# Editing a minibinder against a Bacillota sensor histidine kinase

This site asks a binder to cover greasy side chains while working among many acidic ones. A helical face carries aromatic and aliphatic residues flanked by glutamates and an aspartate, and beside it a strand offers backbone hydrogen-bonding groups. The target is a sensor histidine kinase from Bacillota, possibly a single domain of it.

Target sequence: MVDELRHLSKYDSERTKLELANIRLDELLESIIYNYQVQAFEKNIEIHSQIEPVIALVDEKKFSQVLINLLSNAIKYTNVGGVITVMCHSDEQHIYIKVVDNGIGIPEVDLKHIFERFYRVDKSRSKETGGIGVGLTIAKSIVEAHGGLLSVKSEVGIGSEFMIQLKII

Starting minibinder, 64 residues: MTRLERLRRRAVEAFLRLAREKGYRLESEEPRRYFVELRLRRPDGVRILEVYVPERLAREEARR

Backbone model:
């Protein structure tokens, strides 16, 4: 009971802090990919897109941070010669954004914890330990502040899919 | 040629230089809505490169 009330109060408070505007998500995704395409190419990673023109009510600056965290993680954890696919589409009720990679994947035991503030997937990496855990926690918080859902599906040796789901008014 | 087409040309030429250094040759080039699609060939296979230049960037240059 108390934790549910605290959780609901947190979402209401964070939602009122957003600077919402109607943003072309296709243009935003295009810009994010543009900024990372040389880095991906140098690692022999292909970035492909399946992006529909979609307008969403979001805080552009904060939502850009979400997309950057997902794409940069995908590039870090996709093997040399791998593939990343960025998708954006909508139906009558929701907007969906996916970042799919064919990288190393996330063990099932870790999937339950990757969004936790203090969780670290690789405890031995001192300089880069904040990259995956902290970025995903921030991304999840921002998506939830928008009333959305950030989820993951992953299998070791196959890859990962991160999905953002936003409600349409 | 539009401003977006010029920017895309420059980006494609830069990527083709990198691709040649990696042993690829250009097999085809197809403009799409958000990117230019390059099919790159070498003896061990084909690779598809999608080269992005944001439309927003072309609009900003038009205002200069």
């Amino acid at each position: 009971m108390v934790d549910e009330l605290r959780h609901l109060s947190k979402y209401d408070s964070e939602r009122t802090k957003l600077e919402l505007a109607n943003i072309r998500l296709d243009e935003l995704l295009e810009s994010i990919i543009y900024n990372y395409q040389v880095q991906a190419f140098e690692k022999n990673i292909e970035i492909h897109s399946q992006i529909e023109p979609v307008i969403a009510l979001v805080d552009e600056k904060k939502f850009s941070q979400v997309l950057i965290n997902l794409l940069s993680n995908a590039i870090k954890y996709t093997n040399v010669g791998g593939v990343i696919t960025v998708m954006c589409h909508s139906d009558e009720q929701h907007i969906y954004i996916k970042v799919v990679d064919n990288g190393i994947g996330i063990p099932e035991v870790d999937l339950k914890h990757i969004f936790e503030r203090f969780y670290r997937v690789d405890k031995s990496r001192s300089k880069e330990t904040g990259g995956i855990g902290v970025g995903l926690t921030i991304a999840k918080s921002i998506v939830e502040a928008h009333g959305g859902l950030l989820s993951v599906k992953s299998e070791v040796g196959i890859g990962s899919e991160f999905m953002i789901q936003l409600k349409i008014i | 040629m539009t401003r977006l087409e010029r920017l895309r040309r420059r980006a494609v030429e830069a990527f083709l230089r990198l691709a040649r250094e990696k042993g690829y040759r250009l097999e085809s080039e197809e403009p799409r809505r958000y990117f230019v699609e390059l099919r790159l060939r070498r003896p061990d296979g084909v690779r598809i490169l999608e080269v992005y230049v944001p439309e927003r960037l072309a609009r900003e240059e038009a205002r200069r």

Nothing here is measured: every structure and outcome comes from a model's predictions.

At the start, the binder's first helix rests on target Gln37, Val38 and Phe41, and its third strand runs beside target Glu46 to Ser49. The following loop and second helix face target Glu27 to Tyr34. Each variant is made from, and compared with, the best design so far, called the baseline.

## E50S, V53L and R59Y

This variant ranks lower than the starting design, with no reliable pose. In the baseline, binder Glu50 lies against target His48 and hydrogen-bonds to the Ser49 backbone, while binder Arg59 pairs with target Glu27. Binder Val53 only grazes the target. Shortening one side chain and removing the other's charge could both matter.

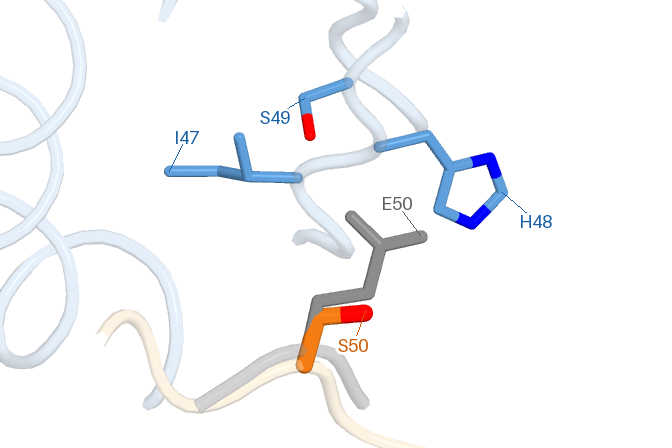
E50S beside target Ile47, His48 and Ser49, with the old side chain gray, the new one orange and the target's residues blue. Throughout, dashed lines are the polar contacts of just the one model drawn; a bond that most other predictions lack is treated as absent in the text.

## K22I, E50T and V51Y

Computed binding goes down, and the model cannot place the binder with confidence. Isoleucine cannot make binder Lys22's side-chain hydrogen bond to target Asn44, and threonine shortens the reach toward target His48. Tyrosine adds bulk where binder Val51 brushes target Gln37. Any of these could be responsible.

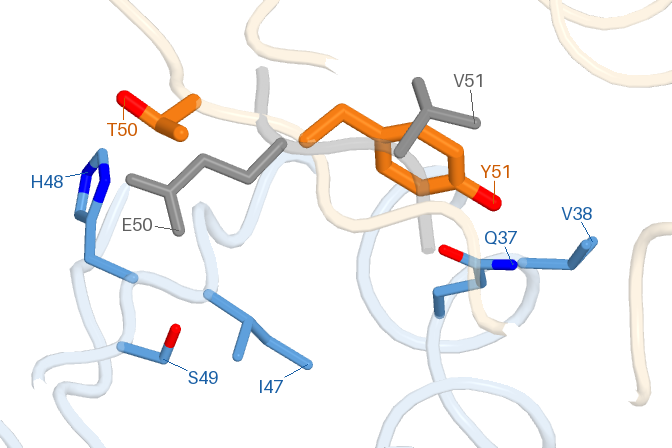
E50T and V51Y, laid onto the earlier pose, near target Gln37, His48 and Ser49.

## F35H

F35H alone makes a poorer predicted binder, without a dependable pose. Binder Phe35, in a loop, has only glancing contact with target Ser49, so the contacts do not explain the result.

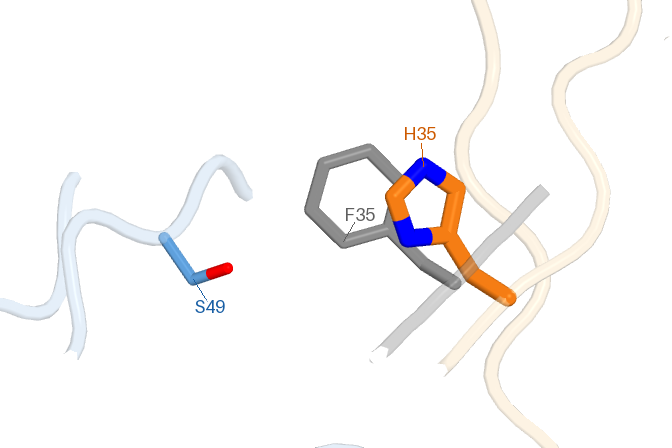
F35H near target Ser49.

## F15T, Y52T and R59Y

The outcome is a predicted loss, with the pose uncertain. Binder Phe15 covers target Gln37, Val38 and Phe41, and binder Tyr52 sits against target Ile33, Tyr34 and Ser49. Threonines probably leave both patches underfilled, and R59Y also gives up the salt bridge to target Glu27.

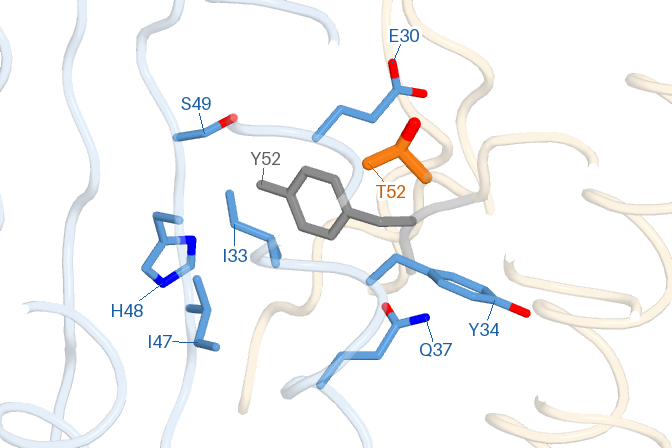
Y52T, laid onto the earlier pose, near target Ile33, Tyr34 and Ser49.

## F15T, V53N and E55F

By the model, this variant is less likely to bind, and no clear pose emerges. Removing binder Glu55 should ease repulsion from target Glu27. Any benefit may be outweighed by losing the binder's Phe15 ring or making its lightly engaged position 53 polar.

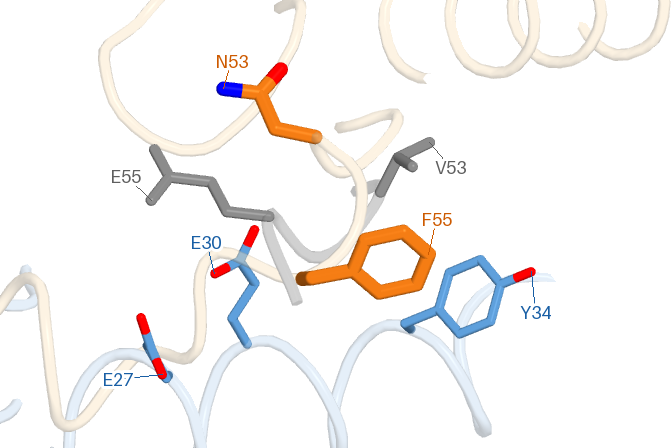
E55F and V53N, laid onto the earlier pose, near target Glu27, Glu30 and Tyr34.

## K22I, E50R and L57V

These edits rank lower and leave the placement unresolved. They remove the binder amine near target Asn44, reverse the charge beside target His48, and shorten binder Leu57, which leans on target Tyr34. Their effects cannot be separated.

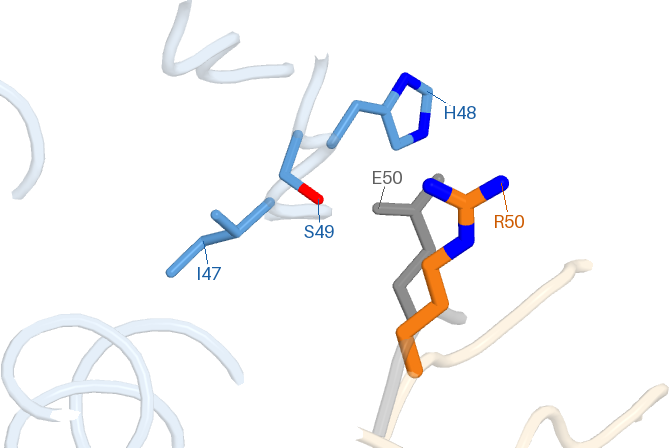
E50R beside target Ile47, His48 and Ser49.

## F15M

F15M ranks about level with the baseline and is not kept. Binder Met15 holds target Phe41 but loses Gln37 and Val38. Binder Ala19 now touches Phe41, while binder Ile48 loses its backbone hydrogen bond to target Glu46. A flexible hydrophobic side chain seems an adequate substitute for the ring.

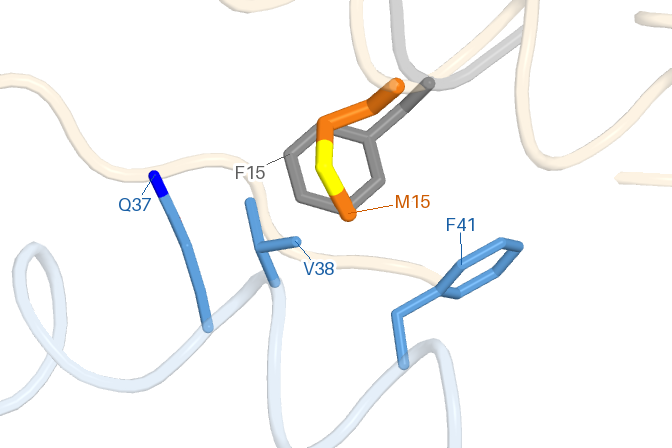
F15M near target Gln37, Val38 and Phe41.

## A19V

With A19V, computed binding goes down and the pose becomes unreliable. Binder Ala19 sits on the first helix, just within reach of target Phe41. Branched valine may crowd that spot, and it also favors helices less than alanine does.

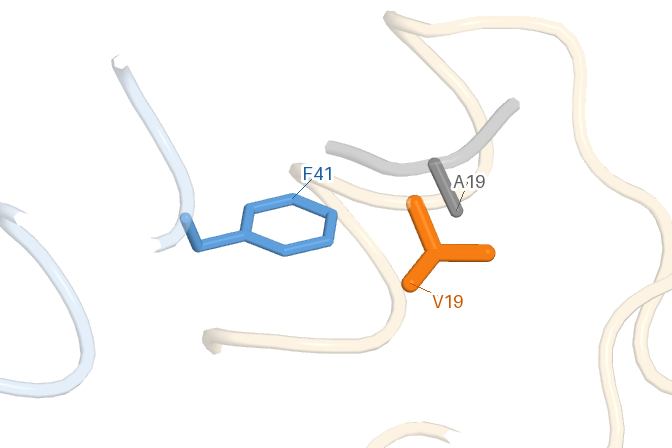
A19V near target Phe41.

## Y52S

Y52S is a predicted loss, with no convincing pose. Binder Tyr52 lies against target Ile33 and Tyr34 and hydrogen-bonds to Ser49. Serine keeps a hydroxyl but has neither the reach nor the ring, suggesting that this loop position needs some bulk.

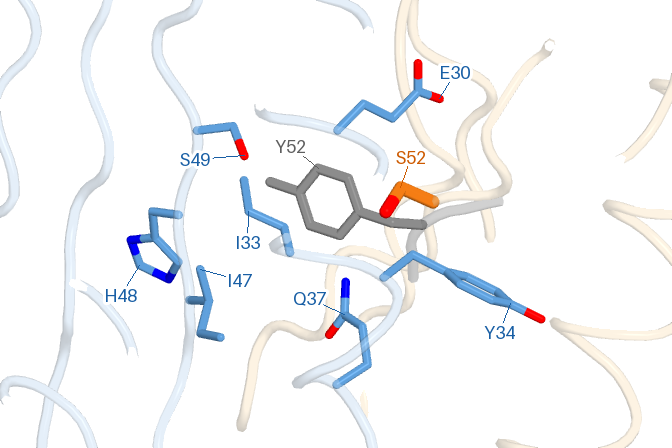
Y52S near target Ile33, Tyr34 and Ser49.

## F35W

This variant also ranks lower, without a trustworthy pose. Both a smaller and a larger ring now fare worse than binder Phe35, despite its faint contact with target Ser49. It may support the binder's own fold, though the contacts cannot show that.

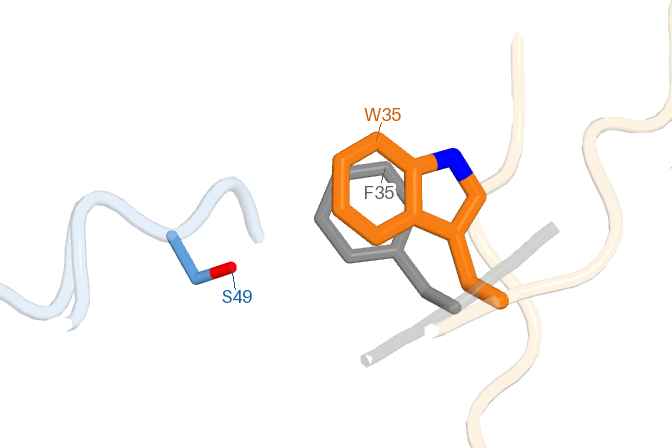
F35W near target Ser49.

## P54S and R59P

The pair gives a poorer predicted binder whose position is uncertain. Binder Pro54 nestles against target Glu30, Ser31 and Tyr34, and serine offers less surface and rigidity. Proline at binder position 59 cannot pair with target Glu27 and may distort the second helix.

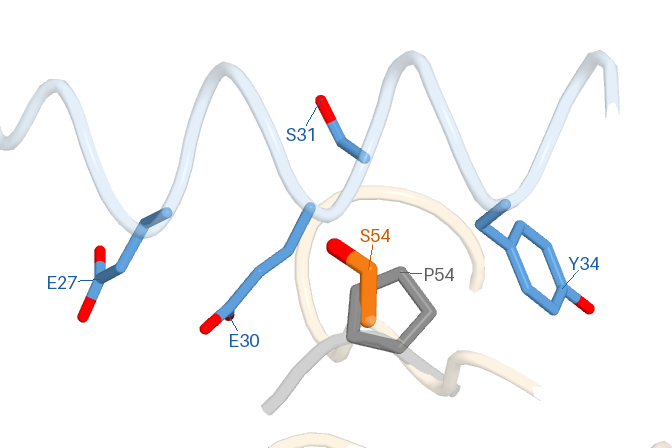
P54S near target Glu30, Ser31 and Tyr34.

## Y52H

Y52H ranks far higher and becomes the baseline. Binder His52 keeps the contact with target Ile33 and the backbone hydrogen bond to Gln37. It gives up tyrosine's contacts with target Tyr34 and Ser49, instead touching and hydrogen-bonding to Glu30. Binder Glu50 gains a hydrogen bond to target Ser49, while binder Tyr34 leaves target Ile51. A compact polar ring plausibly suits this border between greasy and acidic surface, supplying bulk that serine lacks.

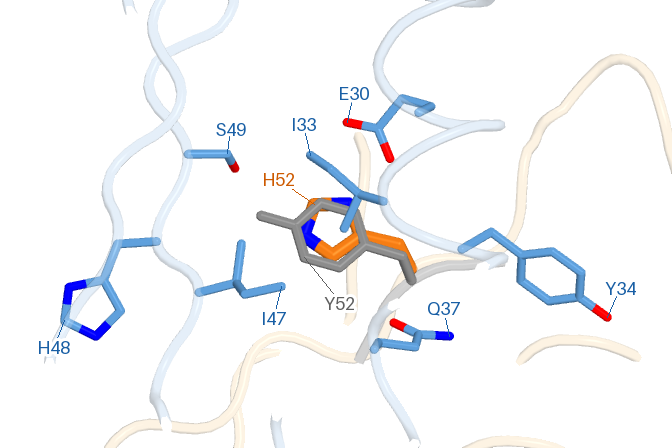
Y52H near target Glu30, Ile33, Gln37 and Ser49.

## F15M and R47K

Together these make a better predicted binder, and both are carried forward. In the baseline, binder Arg47 merely rests on target Asn44 and Glu46. Lysine adds a salt bridge to Glu46 and hydrogen bonds to the target backbone at Asn44 and Gly81.

Binder Met15 this time preserves phenylalanine's contacts. Binder Ala19 and Tyr24 close in on target Phe41, and binder Lys22 bonds to its backbone, while binder Tyr34 lets go of target Asp26. F15M was neutral earlier, which hints at the lysine, but R47K is never tested alone.

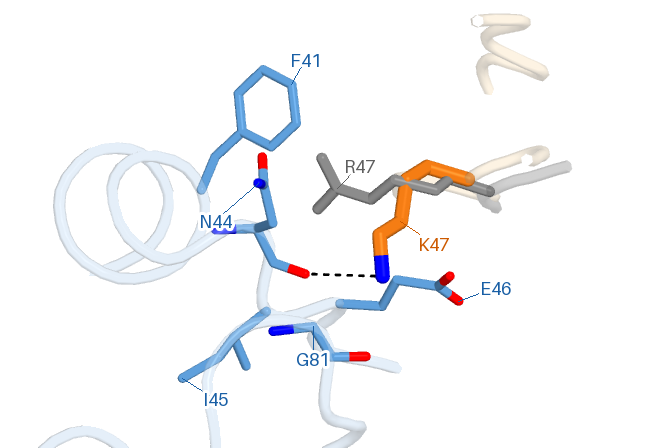
R47K near target Asn44, Glu46 and Gly81.

## K22A and R56M

Computed binding drops sharply. Binder Lys22 lies along target Phe41 and Glu42 and hydrogen-bonds to their backbone, whereas alanine makes no lasting contact. Binder Arg56 pairs with target Glu60, whereas methionine only skims Glu27 and Ser31. The binder's strand also loses a backbone bond to target His48. Both edits strip positive charge from an acidic site, and either could drive the loss.

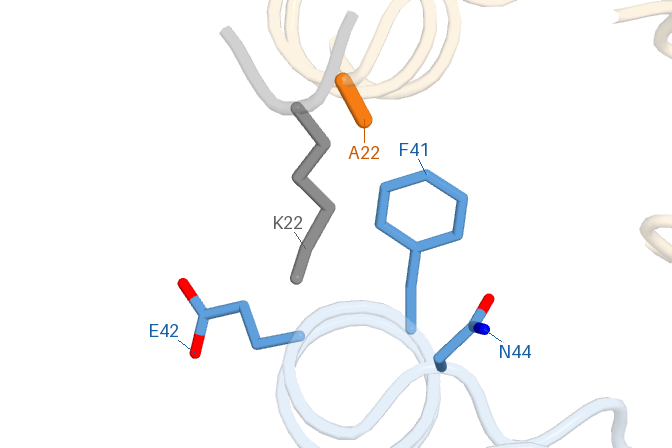
K22A near target Phe41, Glu42 and Asn44.

## I48T

The ranking is essentially unchanged, and the baseline keeps isoleucine. Both residues hydrogen-bond to target His48 through the binder's backbone, which probably explains why this swap is tolerated.

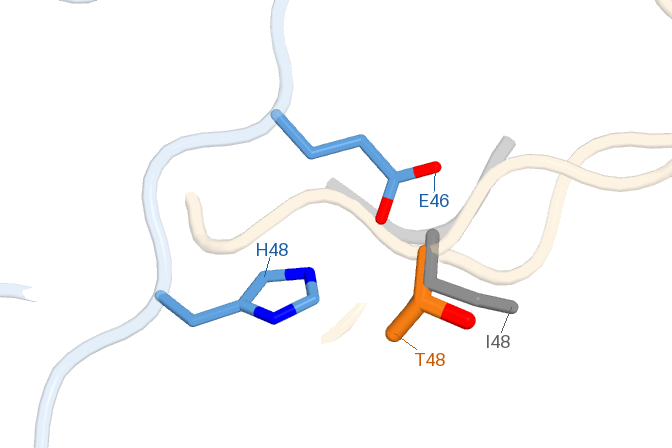
I48T near target Glu46 and His48.

## E50Q and P54Q

This is a large predicted loss. Binder Gln50 keeps its contacts with target His48 and the Ser49 backbone but drops glutamate's additional hydrogen bond to Ser49. Binder Gln54 abandons proline's contacts with target Ser31 and Tyr34 and reaches toward Glu27. Farther away, binder Tyr24 leaves target Phe41 and binder Lys47 stops resting on target Asn44, suggesting a wider shift that cannot be assigned to either edit.

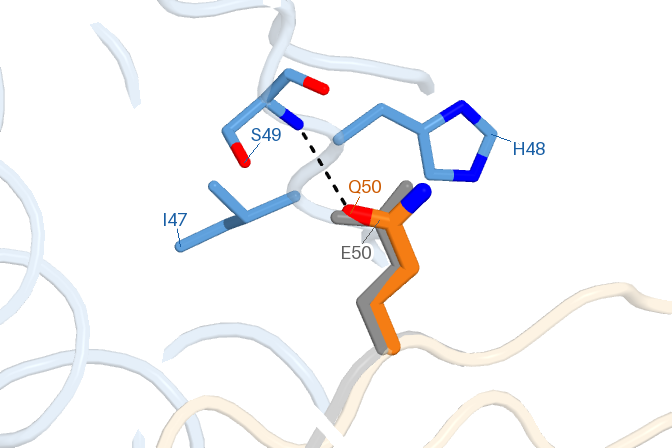
E50Q beside target Ile47, His48 and Ser49.

## E50D, H52F and R59L

The model finds this variant far less likely to bind and settles on no firm pose. Aspartate keeps binder Glu50's charge but may fall short of target Ser49. Phenylalanine cannot make binder His52's side-chain hydrogen bond to target Glu30, and leucine cannot replace binder Arg59's salt bridge to target Glu27. All are plausible contributors.

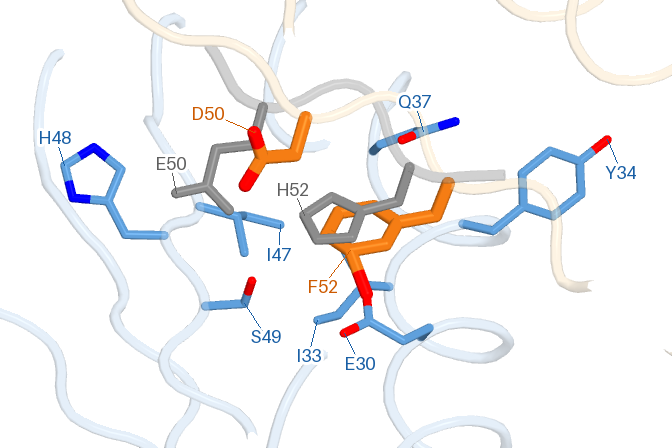
H52F and E50D near target Glu30, Ile33, His48 and Ser49.

## R3V, E21R and E55R

This variant ranks higher, and all three edits enter the baseline. Binder Glu55 places a negative charge near target Glu27, whereas Arg55 forms salt bridges with target Asp26, Glu27 and Glu30. That reversal is the likeliest explanation, although it is not isolated. Binder positions 3 and 21 have no stable target contact before or after. Binder His52 and Pro54 both release target Glu30, so the histidine's bond to it appears dispensable here.

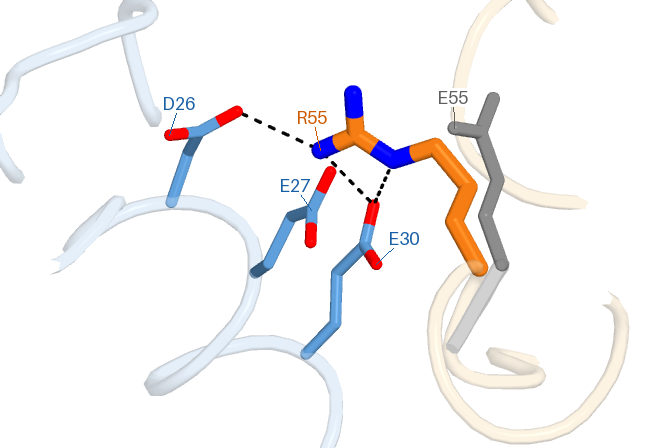
E55R near target Asp26, Glu27 and Glu30.

## R56G and R59K

Computed binding goes down. Binder Arg56 bridges target Glu27 and Glu60, and glycine makes no lasting contact and may loosen the helix. Binder Lys59 keeps the Glu27 salt bridge and avoids arginine's close approach to target Arg24. R56G therefore looks the costlier edit, though neither is tested alone.

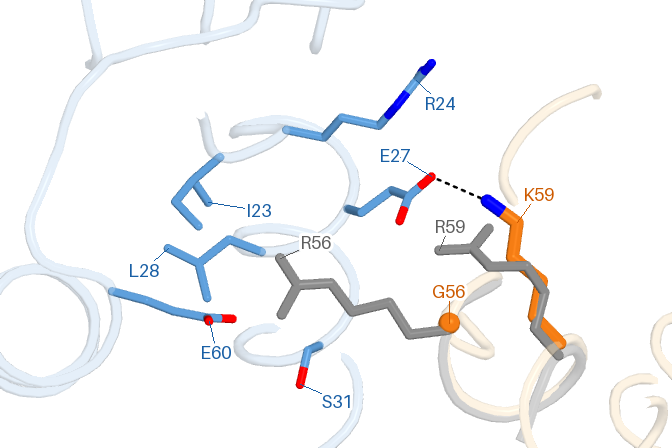
R56G and R59K near target Arg24, Glu27 and Glu60.

## The resulting design

The best design carries R3V, F15M, E21R, R47K, Y52H and E55R. It ranks far higher than the start, and its predicted interface is confident.

Final sequence: MTVLERLRRRAVEAMLRLARRKGYRLESEEPRRYFVELRLRRPDGVKILEVHVPRRLAREEARR

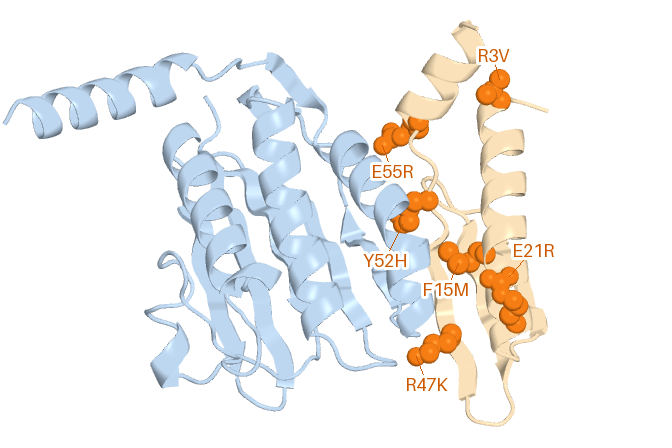
The final complex, with the target pale blue, the binder pale orange and side chains that differ from the start as orange spheres.

## What this target wants

The predictions favor hydrophobic cover for target Phe41, built from methionine or phenylalanine at binder position 15, Leu18, a small Ala19, Tyr24, Leu40 and Leu49. At the edge of this patch, binder Lys22 and Lys47 supply hydrogen bonds around target Asn44, and Lys47 pairs with target Glu46.

Along the target's strand, binder position 48 works through its backbone and accepts isoleucine or threonine, while binder Glu50 engages target His48 and Ser49. Histidine is the favored residue at binder position 52, against target Ile33, with binder Pro54 and Leu57 covering target Tyr34. Target Asp26, Glu27, Glu30 and Glu60 appear to call for positive side chains at binder positions 55, 56 and 59.

The predictions argue against serine at binder position 52, valine at 19, and histidine or tryptophan at 35. On weaker evidence from combined edits, they also discourage an acid at 55, replacing Glu50 or Pro54, and removing the positive charge at 22, 56 or 59.